# Minibinder mutations against an archaeal PRC-barrel protein

The target is a PRC-barrel domain-containing protein from Archaea.

Target sequence: MKITNPHDLVGKEVYDANGNVIGKIDKCWKSWNEEYPGWFFGIKPNEATRDTWFRGTHKLVPIYSDYIKEVTDHVTLNRTTEQLGHFWNRAVPFGTTTYPTDQLVDMPIYDKNHSRVGTFYGWVESDGTYKQYGCFVDPYLCDTWNLPHNAIMPLPPNYFYQVTDTITLDRTLDELREYWQKQYRFK

Starting binder: MPDIKKIVKDFRRSLLEEGEEYGEDDSEDLESDMWIAIFILQVGGVDNYFKNKKILNKFKEVIEMLKGEKLTPVEQEELNEMERILKDYERYQ

All structures and binding effects here are computed, so read them as predictions rather than measurements.

## Helix 2, the loop before it and the flanking helices

Q: What happens when binder loop residue Asp29 changes to Trp?

A: The mutation is computed to be neutral. Asp29 has no consistent partner, whereas Trp rests against target His58. Meanwhile, binder Glu17 and Glu20 lose contact with target Trp32 and Trp39, which may offset the gain. The starting design remains the running best.

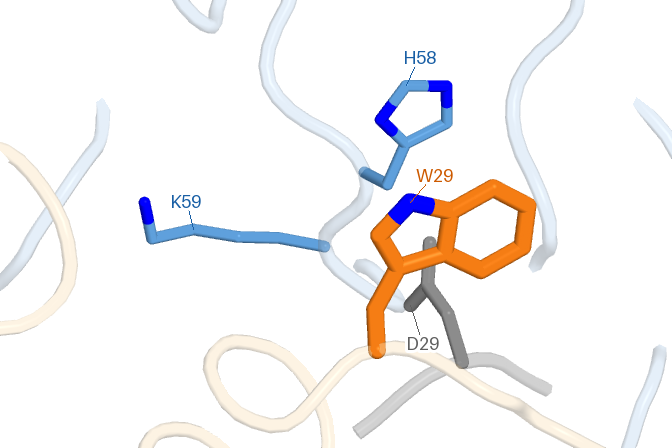
Asp29 to Trp, with the old side chain in gray, the new one in orange, and target His58 and Lys59 in blue. Only one of the repeated predictions is pictured each time, with dashes for its possible hydrogen bonds; a bond that most other predictions lack is treated as absent in the text.

Q: How does Gln42 to Lys, in binder helix 2, fare?

A: Predicted binding is about the same, and Gln stays. Gln42 only grazes target Ala91, and Lys merely brushes target Asn33, Arg90 and Ala91. Neither seems engaged enough here to matter much.

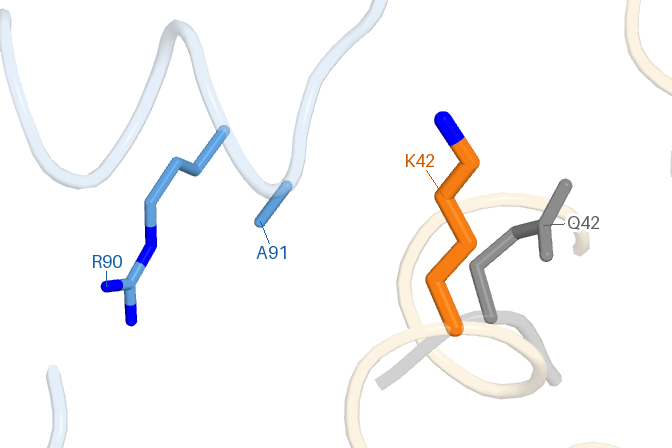
Gln42 to Lys, beside target Arg90 and Ala91.

Q: What does Tyr22 to His do in the binder loop?

A: It makes little difference in silico and is not kept. Tyr22 lies against target His7, Cys28 and Trp39 and forms a backbone hydrogen bond with Cys28. The smaller His only skims target Lys27, and the binder shifts. The contacts do not explain why these losses cost so little.

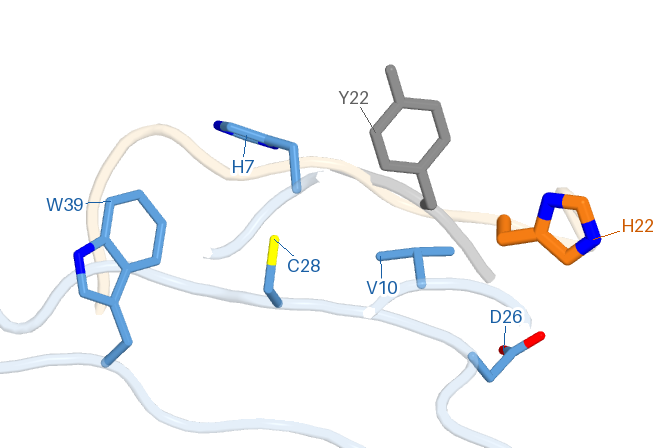
Tyr22 to His, with target His7, Val10, Asp26, Cys28 and Trp39.

Q: What about Leu15 to Lys in binder helix 1, together with Glu77 to Asp in helix 5?

A: The pair is predicted to destabilize the complex and is dropped. Beforehand, Leu15 lightly touches target Trp32 and Glu77 leans on target Phe94. The mutant cannot be placed reliably on the target, so its contacts are unknown, and neither mutation can be singled out.

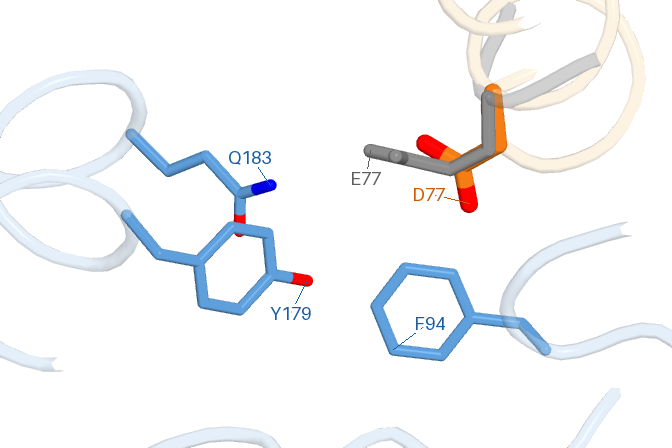
Glu77 to Asp, laid onto the earlier pose near target Phe94, Tyr179 and Gln183.

Q: What follows from Trp35 to Ser plus Gly44 to Phe, both in binder helix 2?

A: The mutant performs much like the running best in silico and does not replace it. Ser gives up the packing of Trp against target Pro62, Val92 and Thr96 and hydrogen-bonds to target His58. Position 44 trades a backbone hydrogen bond to target Asn33 for packing against target Phe40, and the binder shifts. Adding one aromatic side chain may compensate for removing another.

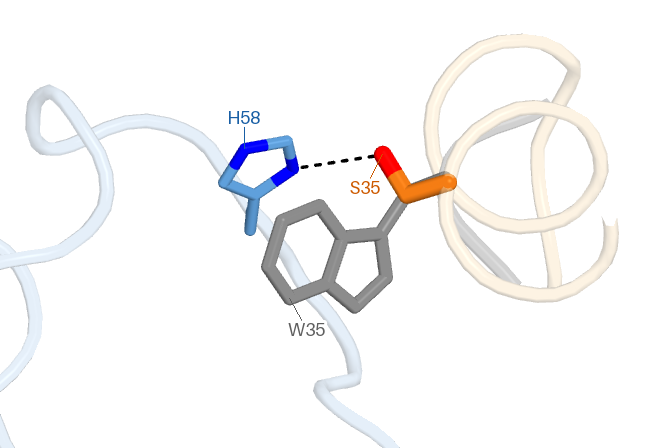
Trp35 to Ser near target His58, with the old binder laid onto the new pose.

## The binder along target residues 26 to 32

Q: What is the effect of Glu24 to Ser in the binder loop?

A: It is predicted to boost binding. A backbone hydrogen bond to target Lys27 gives way to one between the backbones of Ser24 and target Asp26. Binder Ser27 also bonds to that Asp, and binder Tyr22 exchanges target Trp39 for Val10. A small, uncharged side chain plausibly lets the loop approach the acidic Asp more easily. This mutant becomes the running best.

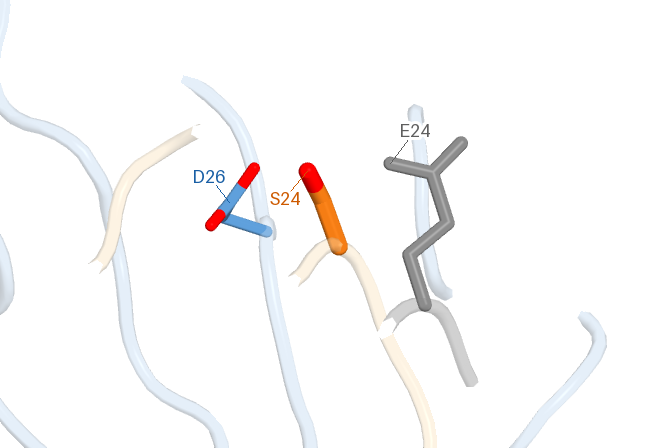
Glu24 to Ser near target Asp26, with the old binder laid onto the new pose.

Q: With Ser24 in place, how does Glu21 to Lys in the same loop fare?

A: The mutation is computed to be strongly unfavorable, and Glu stays. Glu21 packs against target Lys27 and forms a salt bridge with it, while the mutant has no dependable modelled position. Repulsion between the two lysines is a reasonable inference, though there are no new contacts to confirm it.

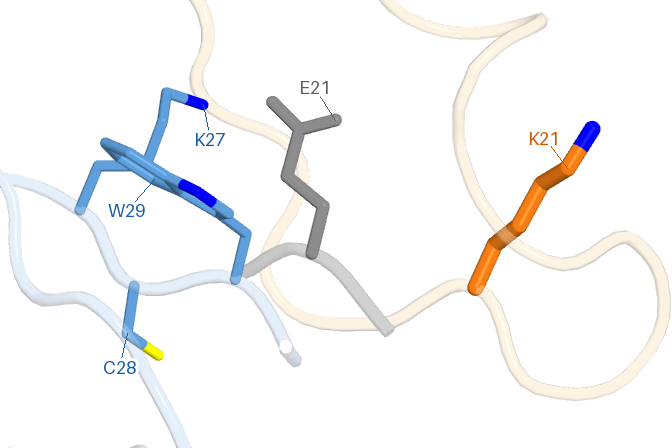
Glu21 to Lys, laid onto the earlier pose beside target Lys27, Cys28 and Trp29.

Q: And Glu20 to Leu, one step back along the binder loop?

A: This mutant underperforms in silico and is set aside. Both side chains lie against target Lys30, but the backbone hydrogen bond that Glu20 makes with it disappears. Leu also offers no negative charge to complement that lysine. These losses may outweigh new packing elsewhere, such as binder Leu16 against target Trp32.

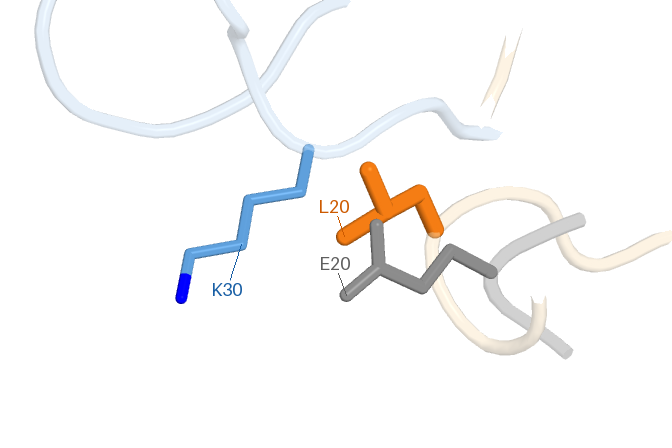
Glu20 to Leu near target Lys30, with the old binder laid onto the new pose.

Q: What comes of pairing Glu17 to Met in binder helix 1 with Ser32 to Trp in helix 2?

A: Together they are predicted to diminish binding, so neither is kept. Both original residues hardly reach the target. Met17 packs against target Lys30 and Trp32, and the binder's new Trp against target Trp29 and Leu60, each also bonding to the target backbone. However, the binder shifts, separating its Ser27, Trp35 and Glu77 from target Asp26, Val92 and Phe94, respectively. The new contacts may come at the expense of the overall fit.

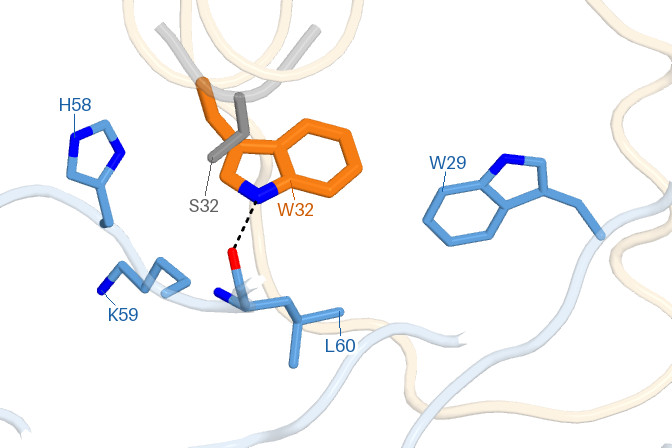
Binder Ser32 to Trp, with target Trp29, His58, Lys59 and Leu60.

Q: What happens with Glu21 to Ala in the binder loop?

A: It is predicted to stabilize the complex greatly, and Ala21 joins Ser24 in the running best. The salt bridge to target Lys27 is gone, and Ala only grazes target Cys28 and Trp29. As the binder shifts, its Gly19 replaces Glu20 in pairing with the backbone of target Lys30, and its Glu18 gains a backbone hydrogen bond to target Trp32. A small side chain may let this stretch settle more comfortably. Since Ala also lacks the salt bridge, the trouble with Lys probably lies in its own charge or length.

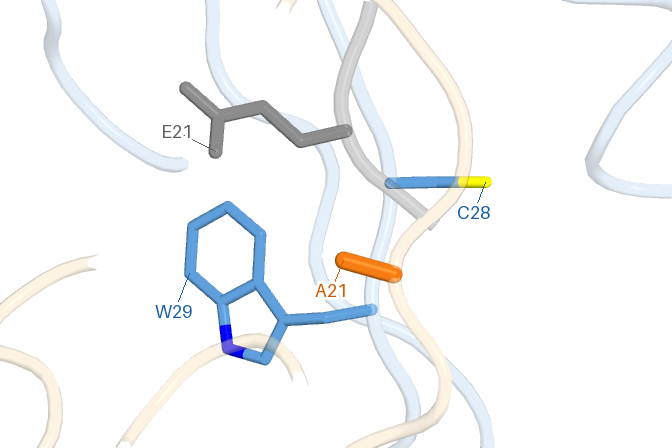
Glu21 to Ala near target Cys28 and Trp29, with the old binder laid onto the new pose.

## The binder's helical face

Q: How do Ser32 to Asp and Phe39 to Leu, both in binder helix 2, fare together?

A: The mutant outperforms the running best in silico, and both mutations carry forward. Asp32 still rests against target Lys59, losing the hydrogen bond from Ser to its backbone but bringing a complementary charge. Phe39 contacts target Phe40, Pro62, Phe87, Ala91 and Val92, whereas Leu sits against target Trp29, Val61 and Pro62. Binder Trp35 and Ile38 now reach target Pro93, and Trp35 bonds to the backbone of target Leu60. The smaller Leu may seat the helix better, but its contribution cannot be separated from that of Asp.

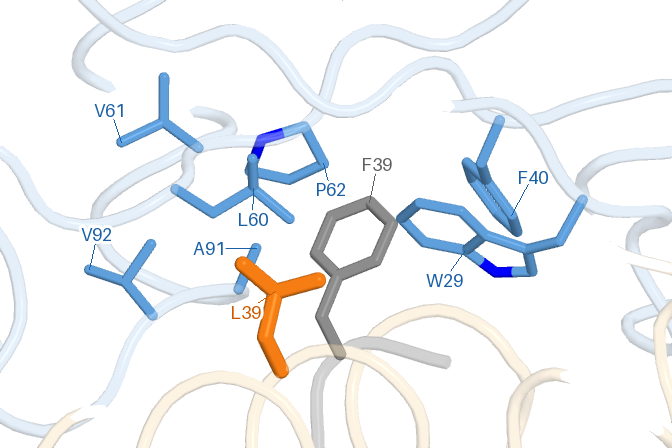
Binder Phe39 to Leu, among target Trp29, Phe40, Val61, Pro62, Ala91 and Val92.

Q: What does Glu31 to Asp do in the same helix?

A: It is predicted to diminish binding sharply, so Glu stays. Glu31 lies along target Lys59 and forms a salt bridge with it, despite the nearby negative charge of target Asp127. Asp scarcely reaches the lysine, and binder Leu39 and Gln42 lose their contacts with target Val61 and Ala91. Asp has the same charge but is one methylene shorter, which suggests that reach matters here.

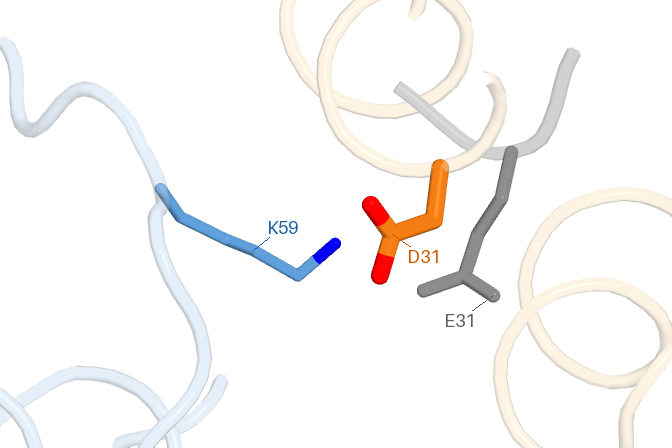
Glu31 to Asp, beside target Lys59.

Q: What about Trp35 to Tyr, one turn further along binder helix 2?

A: Computed binding is essentially unchanged, and Trp is retained. Trp35 contacts target Lys59, Val92, Pro93 and Phe94, while Tyr contacts target His58, Leu60 and Pro93. Both hydrogen-bond to the backbone of target Leu60, so either aromatic hydrogen-bond donor appears to suit this site.

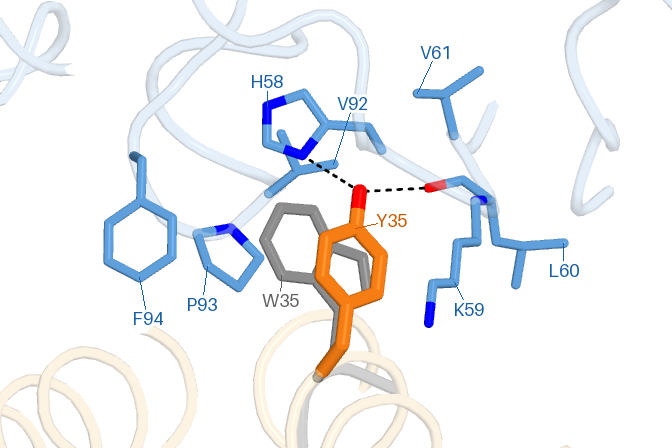
Trp35 to Tyr, with target His58 through Val61 and Val92 through Phe94.

Q: What results from Glu17 to Val in binder helix 1 with Leu39 to Phe in helix 2?

A: The combination is computed to be highly unfavorable and is dropped. Glu17 has no steady partner, whereas Val packs against target Lys30 and Trp32 and pairs with the backbone of that lysine. Position 39 leaves target Trp29 and Val61, keeps Pro62 and adds Phe40, Ile63, Tyr67 and Phe87. The binder sits in a different pose, apparently a less suitable one, and either mutation could be responsible.

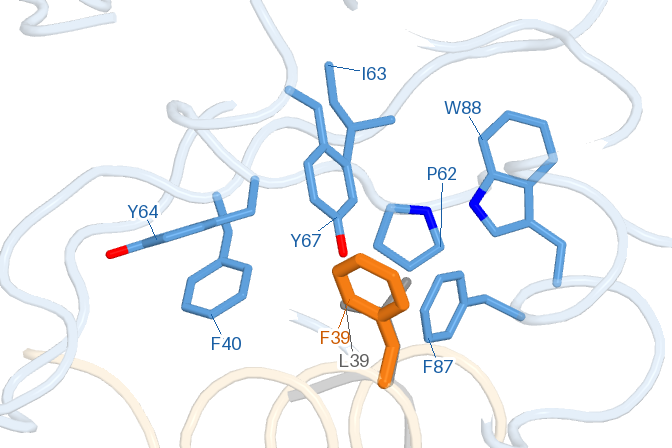
Leu39 to Phe near target Phe40, Pro62, Ile63, Tyr67 and Phe87, with the old binder laid onto the new pose.

Q: And if Leu39 to Phe comes with Ala21 to Glu in the binder loop?

A: This pair is predicted to destabilize the complex and is not kept. Where Ala21 makes only glancing contact, Glu restores the salt bridge to target Lys27 and lies against target Trp29. Phe39 again leaves target Trp29 and Val61 for a largely aromatic patch that includes target Phe40, Tyr64, Phe87 and Trp88, and the binder again takes a different pose. The result is consistent with a preference for smaller residues at these positions, without isolating either.

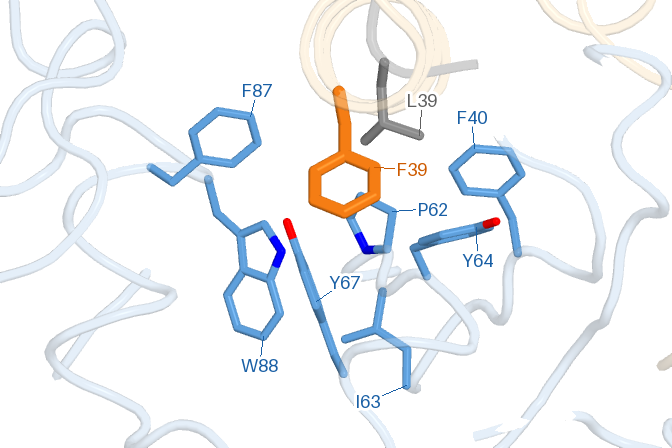
Leu39 to Phe, among target Phe40, Pro62, Ile63, Tyr64, Tyr67, Phe87 and Trp88.

Q: How does Glu77 to Tyr fare in binder helix 5?

A: It underperforms in silico, and Glu stays. Both side chains rest on target Phe94, but Tyr lacks the hydrogen bond that Glu makes to target Gln132. Binder Glu81 also loses touch with target Phe94. The ring seems to offer too little to repay those losses.

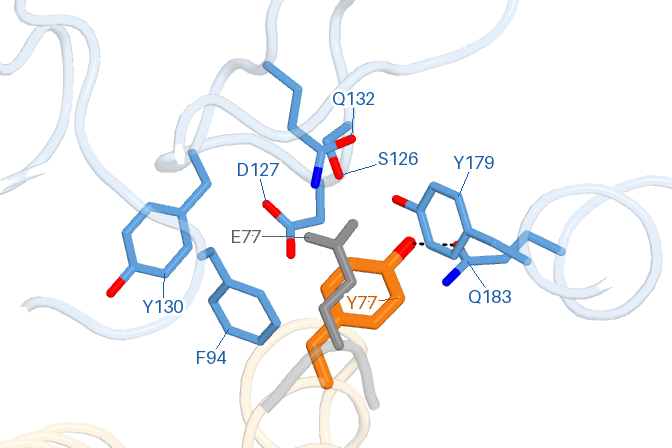
Glu77 to Tyr, with target residues including Phe94, Tyr130 and Gln132.

## The whole interface

The best design overall carries Glu21 to Ala, Glu24 to Ser, Ser32 to Asp and Phe39 to Leu. It is predicted to bind far better than the starting design, and its interface is modelled with confidence.

Final binder: MPDIKKIVKDFRRSLLEEGEAYGSDDSEDLEDDMWIAILILQVGGVDNYFKNKKILNKFKEVIEMLKGEKLTPVEQEELNEMERILKDYERYQ

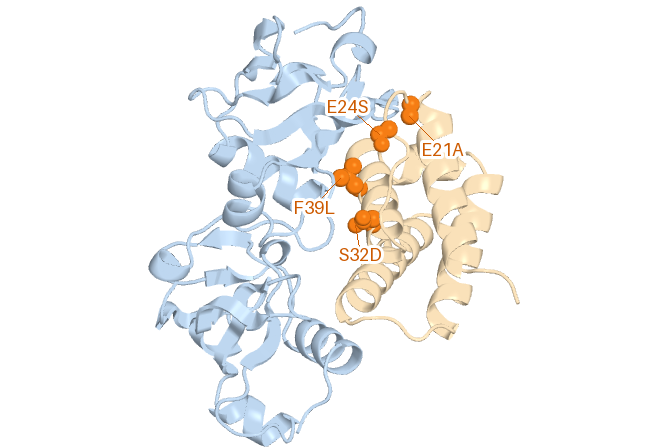
The final complex, with the target in pale blue, the binder in pale orange and the side chains that differ from the start as orange spheres.

Along target Asp26 to Trp32, the predictions favor backbone hydrogen bonds from binder positions 18, 19, 22 and 24, with small, uncharged side chains at 21 and 24. They prefer Glu to Leu at binder position 20, beside target Lys30.

In binder helix 2, they favor a long acidic side chain at 31 to reach target Lys59. They also favor a medium-sized hydrophobic Leu at 39, against target Trp29, Val61 and Pro62, in combination with binder Asp32. Binder position 35 accepts Trp or Tyr. In helix 5, Glu77 supplies both packing against target Phe94 and a hydrogen bond to target Gln132.

The predictions argue against Lys at binder position 21, Asp at 31 and Tyr at 77. They also disfavor Lys15 with Asp77, Met17 with Trp32, and both pairs that return Phe to binder position 39. Added hydrophobic contact is no guarantee of better predicted binding, especially when it moves the binder away from its other partners.